User: The target is the type III pantothenate kinase of Candidatus Pelagibacter sp. TMED128, possibly just one domain of it, and the binder is an antibody Fv.

Target sequence: MKDLKIKKLIKIKIKNFKNLGSDRIVNAIGSNKYKNCLIIDFGTATTFDIIKNRKYEGGVIAPGINLSILNLNKFTALLPLLKLKANQKSYGKNTTEALNAGFLWGYEGLVNNIINKIILKSKTGYKIILTGGYAKLFKKFIKRKTEVDQDVTIKGTAKVFKELLL

Starting design: VH: EVQLVQSGAEVKKPGASVKVSCEASGYTFTSDYMNWVRQATGQGPEWMGWMDPSDGTTGYAQKFQGRVTLTGDTSISTAYMELSSLRSEDTAVYYCAREVEFEDPDPDYYIGLWGRGTLVTVSS VL: DIVMTQSPSILSASVGDRVTITCRASQTIGFALAWYQQKPAEAPKLLIYKASSLASGVPSRFSGSGSGTEFTLTISSLQPDDFGIYYCQQALTSEGNFGQGTKVEIK

What is the site like?

Model: It is a lysine-rich surface. One stretch runs from the helical Ile119 and Leu120 through a loop to Lys127, and another from the helical Lys139 and Lys140 into a loop carrying Lys143, Arg144, Lys145 and Thr146. All structures and outcomes here are computed predictions, not binding measurements.

H: and L: mark the binder's heavy and light chains, and residues without a prefix are the target's. Numbering is sequential along each chain, not by an antibody scheme.

User: What does H:D106L do in the first round?

Model: H:Asp106, in CDR-H3, only grazes Gly125, Tyr126 and Lys145. With leucine there, the variant ranks about the same, so the starting sequence remains the working design.

The leucine rests against Gly125. Elsewhere, packing appears between H:Glu99 and Lys145, H:Asp104 and Lys35, and H:Pro107 and Ile119, while L:Ser52 loses its hydrogen bond to Lys123. These changes may cancel out, and the negative charge at this position seems dispensable.

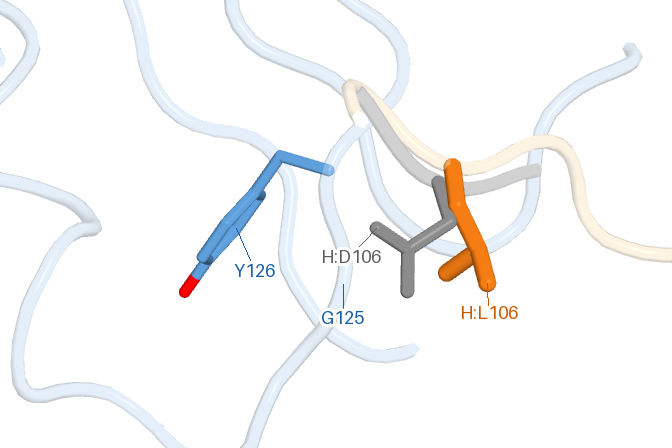
H:D106L beside Gly125 and Tyr126, with the old side chain in gray, the new one in orange and target residues in blue. Dashes in these pictures mark polar contacts in a single prediction; the discussion ignores those that don't recur across predictions.

User: And H:D106R, at the same position?

Model: Arginine replaces the same lightly engaged aspartate. This is predicted to weaken binding greatly and is not kept. No reliable pose emerges, so there are no new contacts to read. Since leucine is tolerated, losing the acid is unlikely to be the whole cause. More probably, a long, positive side chain is unwelcome among the target's lysines.

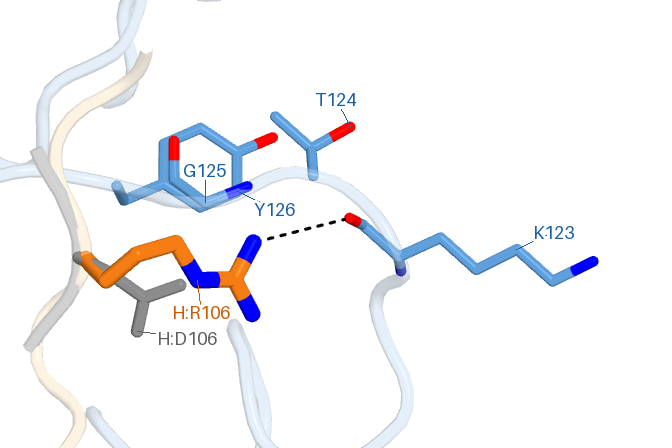
H:D106R with the target's Lys123, Thr124, Gly125 and Tyr126.

User: What about H:D104F?

Model: H:Asp104, also in CDR-H3, makes only marginal contact with Lys35. The variant underperforms in silico, and the aspartate stays. The complex cannot be modelled with confidence, which leaves the cause open. An aspartate can attract nearby lysines without close contact, or help shape its own loop, and phenylalanine might give up either benefit.

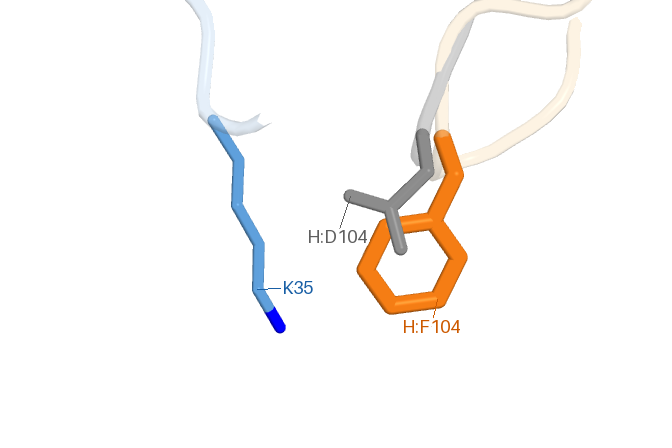
H:D104F with the target's Lys35.

User: How does H:P107Y fare?

Model: H:Pro107 in CDR-H3 lies against Tyr126, Ile128 and Arg144, and its backbone hydrogen-bonds to that of Lys145. Tyrosine ranks far worse and is dropped. Where this variant would sit is uncertain. Proline is compact and restricts the backbone, so a large aromatic replacement may both crowd the site and loosen the loop.

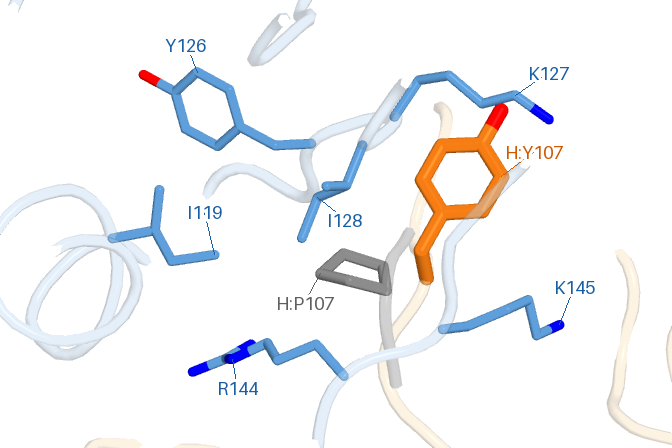
H:P107Y among Ile119, Tyr126, Lys127, Ile128, Arg144 and Lys145 of the target.

User: What happens with L:A32R?

Model: L:Ala32, in CDR-L1, has no consistent contact with the target. The substitution is predicted to strengthen binding, and this variant becomes the working design.

L:Arg32 hydrogen-bonds to the backbone of Ile119, Ser122 and Thr124 and leans on Ile119. The pose shifts, bringing H:Trp50 against Lys140 and H:Tyr33 against Lys139, with a hydrogen bond from that tyrosine to the Thr146 backbone. Arginine suits the free carbonyls found where a helix gives way to a loop. That fit, along with the new heavy-chain contacts, probably outweighs repulsion from nearby Arg144.

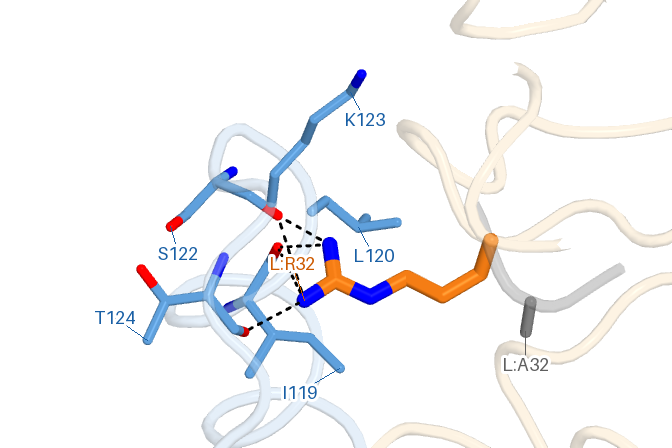
L:A32R with the target's Ile119, Leu120, Ser122, Lys123 and Thr124.

User: What does the round with H:W50Q show?

Model: In the working design, H:Trp50 of CDR-H2 sits against Lys140. Glutamine ranks worse, so tryptophan is retained.

The glutamine finds no lasting contact. H:Tyr33 and H:Asp52 also lose their packing against Lys139, and the tyrosine's hydrogen bond to Thr146 disappears. The broad indole ring seems to offer a surface for the lysine's hydrocarbon stem while supporting the neighboring binder residues.

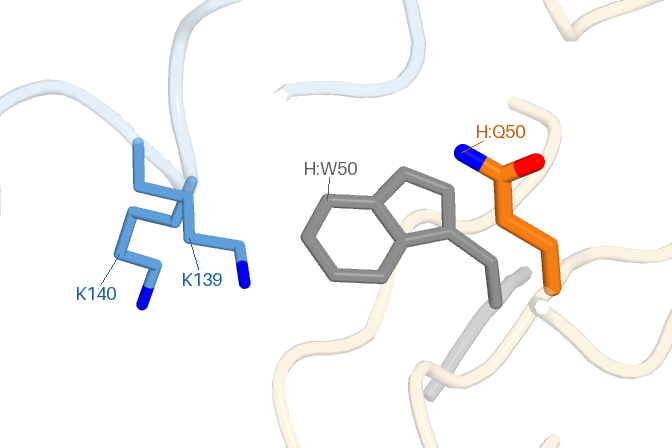
H:W50Q with the target's Lys139 and Lys140.

User: And H:D55N?

Model: H:Asp55 in CDR-H2 forms a salt bridge with Lys139. The asparagine variant underperforms by a wide margin in silico and is set aside. It yields no dependable pose. Asparagine has nearly the same size and shape but no charge, which suggests that attraction to Lys139 is what matters here.

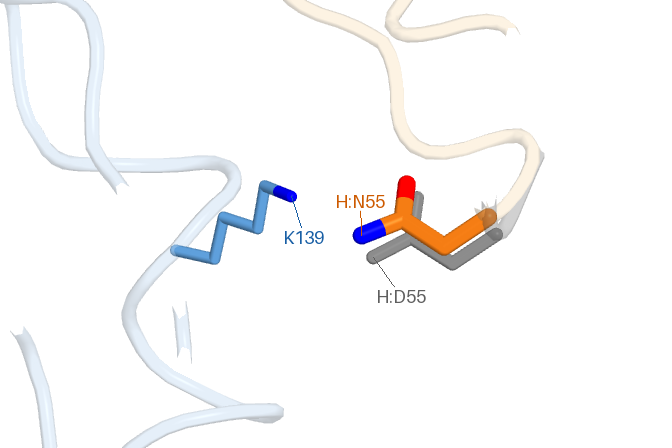
H:D55N near Lys139, with the variant laid onto the working design's pose.

User: What comes of L:I29Y?

Model: L:Ile29, in CDR-L1, just brushes Leu120. Tyrosine is predicted to weaken binding and is not carried forward. The binder adopts a different pose, in which L:Tyr29 makes a backbone hydrogen bond with the target's Ser90. This position often points inward to support CDR-L1, so the larger ring may reshape the loop, though the new contact does not itself explain the decline.

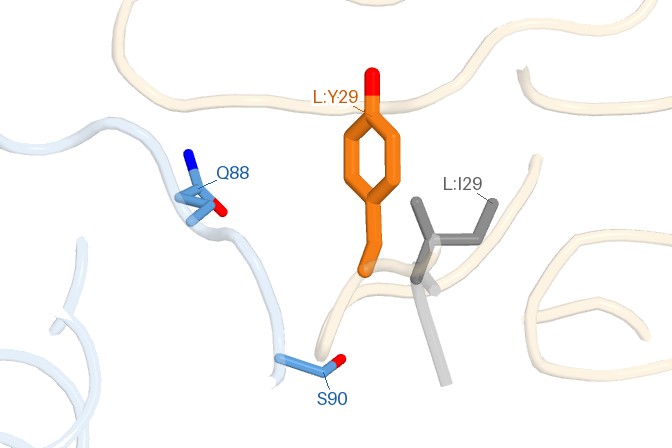
L:I29Y with the target's Gln88 and Ser90, the old binder laid onto the new pose.

User: How about H:Y33F?

Model: H:Tyr33 of CDR-H1 contacts Lys139 and Lys145 and hydrogen-bonds to the Thr146 backbone. With phenylalanine the design ranks far worse, and tyrosine stays. The variant has no trustworthy placement on the target. Because the ring is preserved and only the hydroxyl is removed, loss of the bond to Thr146 is the likeliest cause.

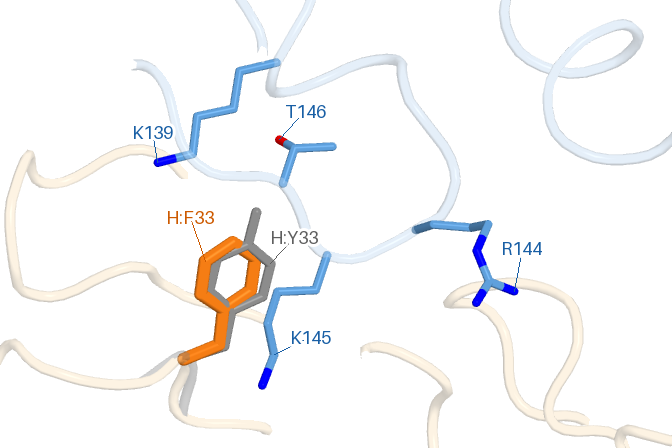
H:Y33F with the target's Lys139, Arg144, Lys145 and Thr146.

User: What does H:D55R do?

Model: It replaces the aspartate that pairs with Lys139, this time with a positive residue. Predicted binding weakens sharply, leaving the working design as it is. Again no pose is credible. Both asparagine and arginine remove the negative charge, so a lost salt bridge would account for both results, and arginine may add repulsion.

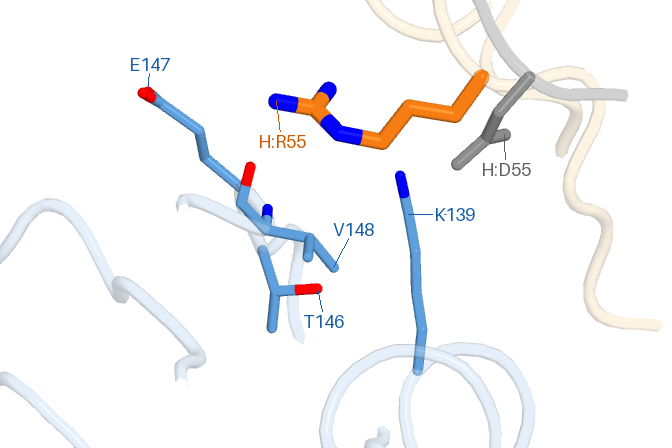
H:D55R with Lys139, Thr146, Glu147 and Val148, the variant laid onto the working design's pose.

User: And the round with L:G30A?

Model: L:Gly30 in CDR-L1 hardly reaches Leu120. Alanine outperforms it in silico and joins L:A32R in the working design.

L:Ala30 now nestles against Leu120, and L:Phe31 gains contact with Ser122. L:Arg32 moves its packing from Ile119 to Leu120 and trades its hydrogen bond to the Thr124 backbone for one to that of Leu120. The added methyl group plausibly helps by covering a little hydrophobic surface, by making the loop less flexible, or both.

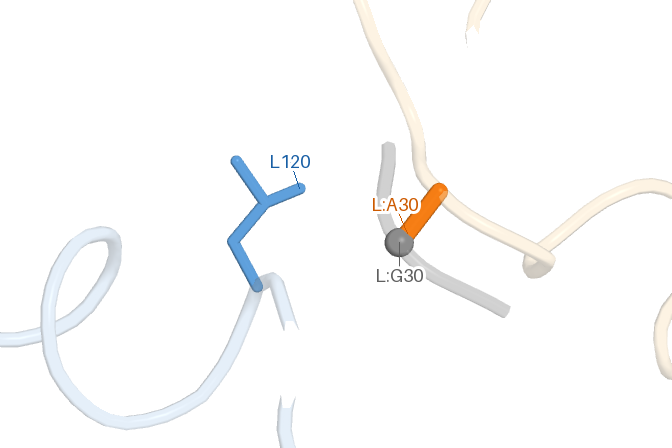
L:G30A with the target's Leu120.

User: What is the result of H:D52N?

Model: H:Asp52, in CDR-H2, lies alongside Lys139 and forms a salt bridge with it. The substitution ranks far worse and is discarded. The modelled complex is too uncertain to supply contacts. As at H:Asp55, a similarly shaped amide cannot stand in for the acid, suggesting that Lys139 is best held by both aspartates together.

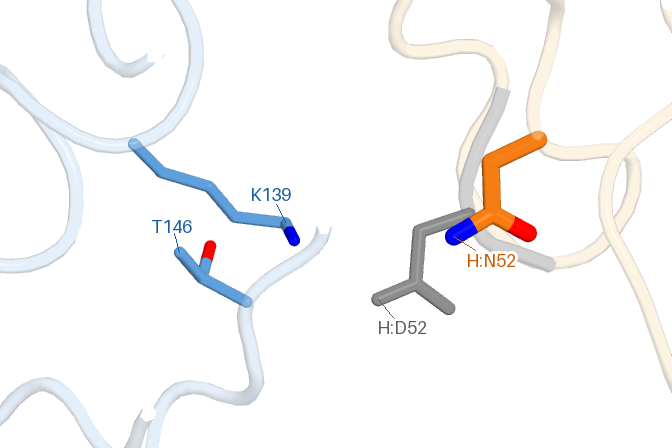
H:D52N with the target's Lys139 and Thr146.

User: How does L:S94L turn out?

Model: L:Ser94 of CDR-L3 shares a main-chain hydrogen bond with Lys143. Leucine ranks better and enters the working design.

The hydrogen bond persists, and the new side chain lies against Lys143, Arg144 and Lys145. Their long hydrocarbon stems probably give leucine a useful nonpolar surface despite their charged tips. Elsewhere, H:Pro107 gains contact with Lys127, and L:Arg32 recovers its Ile119 packing and Thr124 bond. H:Tyr109 loses its Arg144 packing and its bond to the Lys145 backbone, and L:Ala30 loses its packing against Leu120, so the gain likely reflects the net effect of these adjustments.

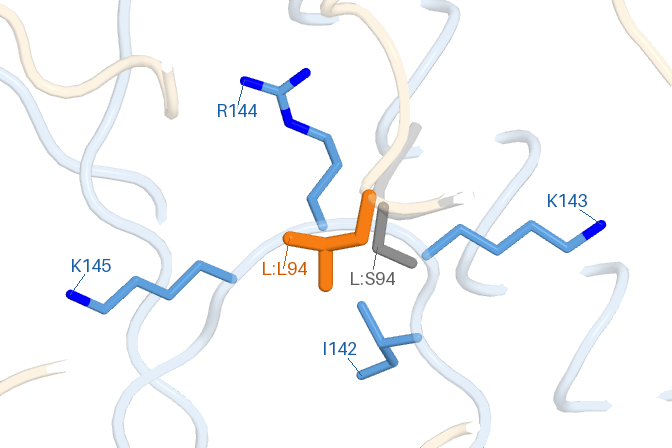
L:S94L with the target's Ile142, Lys143, Arg144 and Lys145.

User: What about L:A91R?

Model: L:Ala91, in CDR-L3, has only a glancing contact with Arg144. Arginine is predicted to weaken binding, so alanine remains.

The new side chain also does little more than skim Arg144. H:Tyr109 gains a hydrogen bond to Lys127 and L:Thr28 meets Leu120, but L:Arg32 loses its bond to Thr124. Unlike L:Arg32, this arginine makes no hydrogen bonds to the target, so it may bring bulk and positive charge near Arg144 with too little compensation.

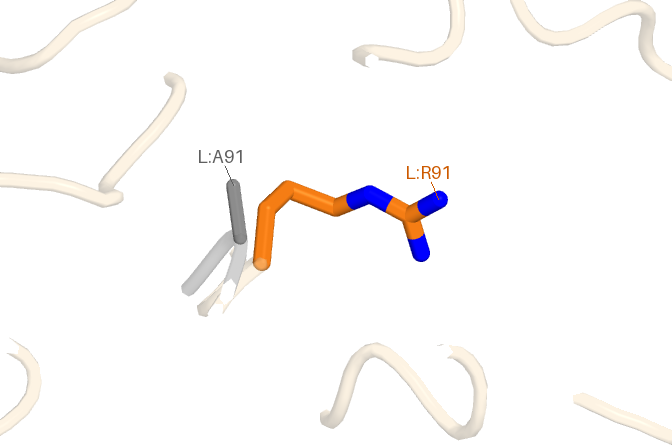
L:A91R, with no target residue near enough to be drawn.

User: And L:T93D?

Model: L:Thr93 in CDR-L3 rests against Lys143. The ranking is essentially unchanged, and the working design keeps threonine. Aspartate makes the same contact without forming a salt bridge, which may be why the extra negative charge brings no clear benefit.

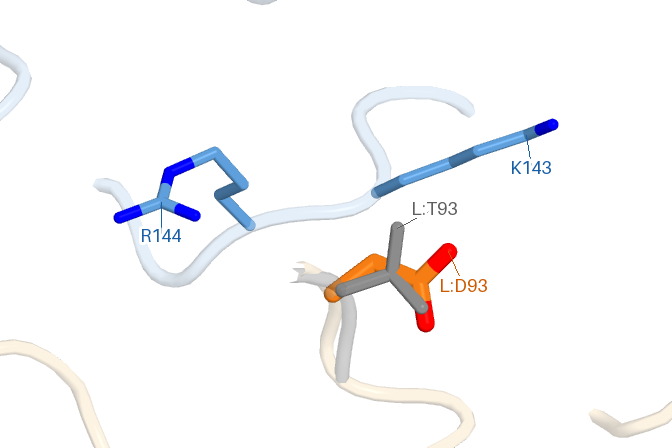
L:T93D with the target's Lys143 and Arg144.

User: Which design is best overall?

Model: The one carrying L:A32R, L:G30A and L:S94L, with the heavy chain unchanged. It ranks far better than the start, and its interface is predicted with confidence.

Final design: VH: EVQLVQSGAEVKKPGASVKVSCEASGYTFTSDYMNWVRQATGQGPEWMGWMDPSDGTTGYAQKFQGRVTLTGDTSISTAYMELSSLRSEDTAVYYCAREVEFEDPDPDYYIGLWGRGTLVTVSS VL: DIVMTQSPSILSASVGDRVTITCRASQTIAFRLAWYQQKPAEAPKLLIYKASSLASGVPSRFSGSGSGTEFTLTISSLQPDDFGIYYCQQALTLEGNFGQGTKVEIK

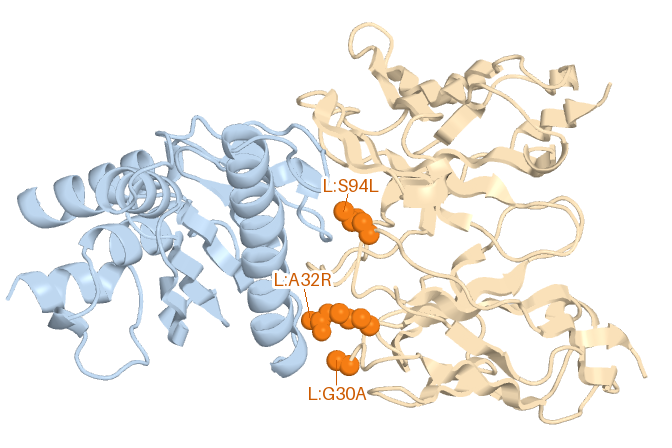
The whole final complex, with the target in pale blue, the binder in pale orange and side chains that differ from the start as orange spheres.

User: So what does this target want from a binder?

Model: The predictions favor acids that pair directly with its basic residues. H:Asp52 and H:Asp55 hold Lys139, and neither tolerates asparagine. In the final model, H:Asp32 and H:Glu99 also pair with Lys145, and H:Asp108 with Arg144, though no round tests them.

Around these charges, the predictions favor tyrosine with its hydroxyl at H:33, a broad aromatic ring at H:50 and proline at H:107. On the light chain they favor arginine at L:32 to reach the backbone from Ile119 to Thr124, alanine over glycine at L:30, and leucine at L:94 to cover the stems of Lys143 through Lys145.

They argue against positive residues with no evident hydrogen-bond partners, as at H:55, H:106 and L:91, and against introducing bulky aromatics at H:104, H:107 or L:29. Even on so basic a surface, an added acid that forms no salt bridge, as at L:93, offers no clear predicted gain.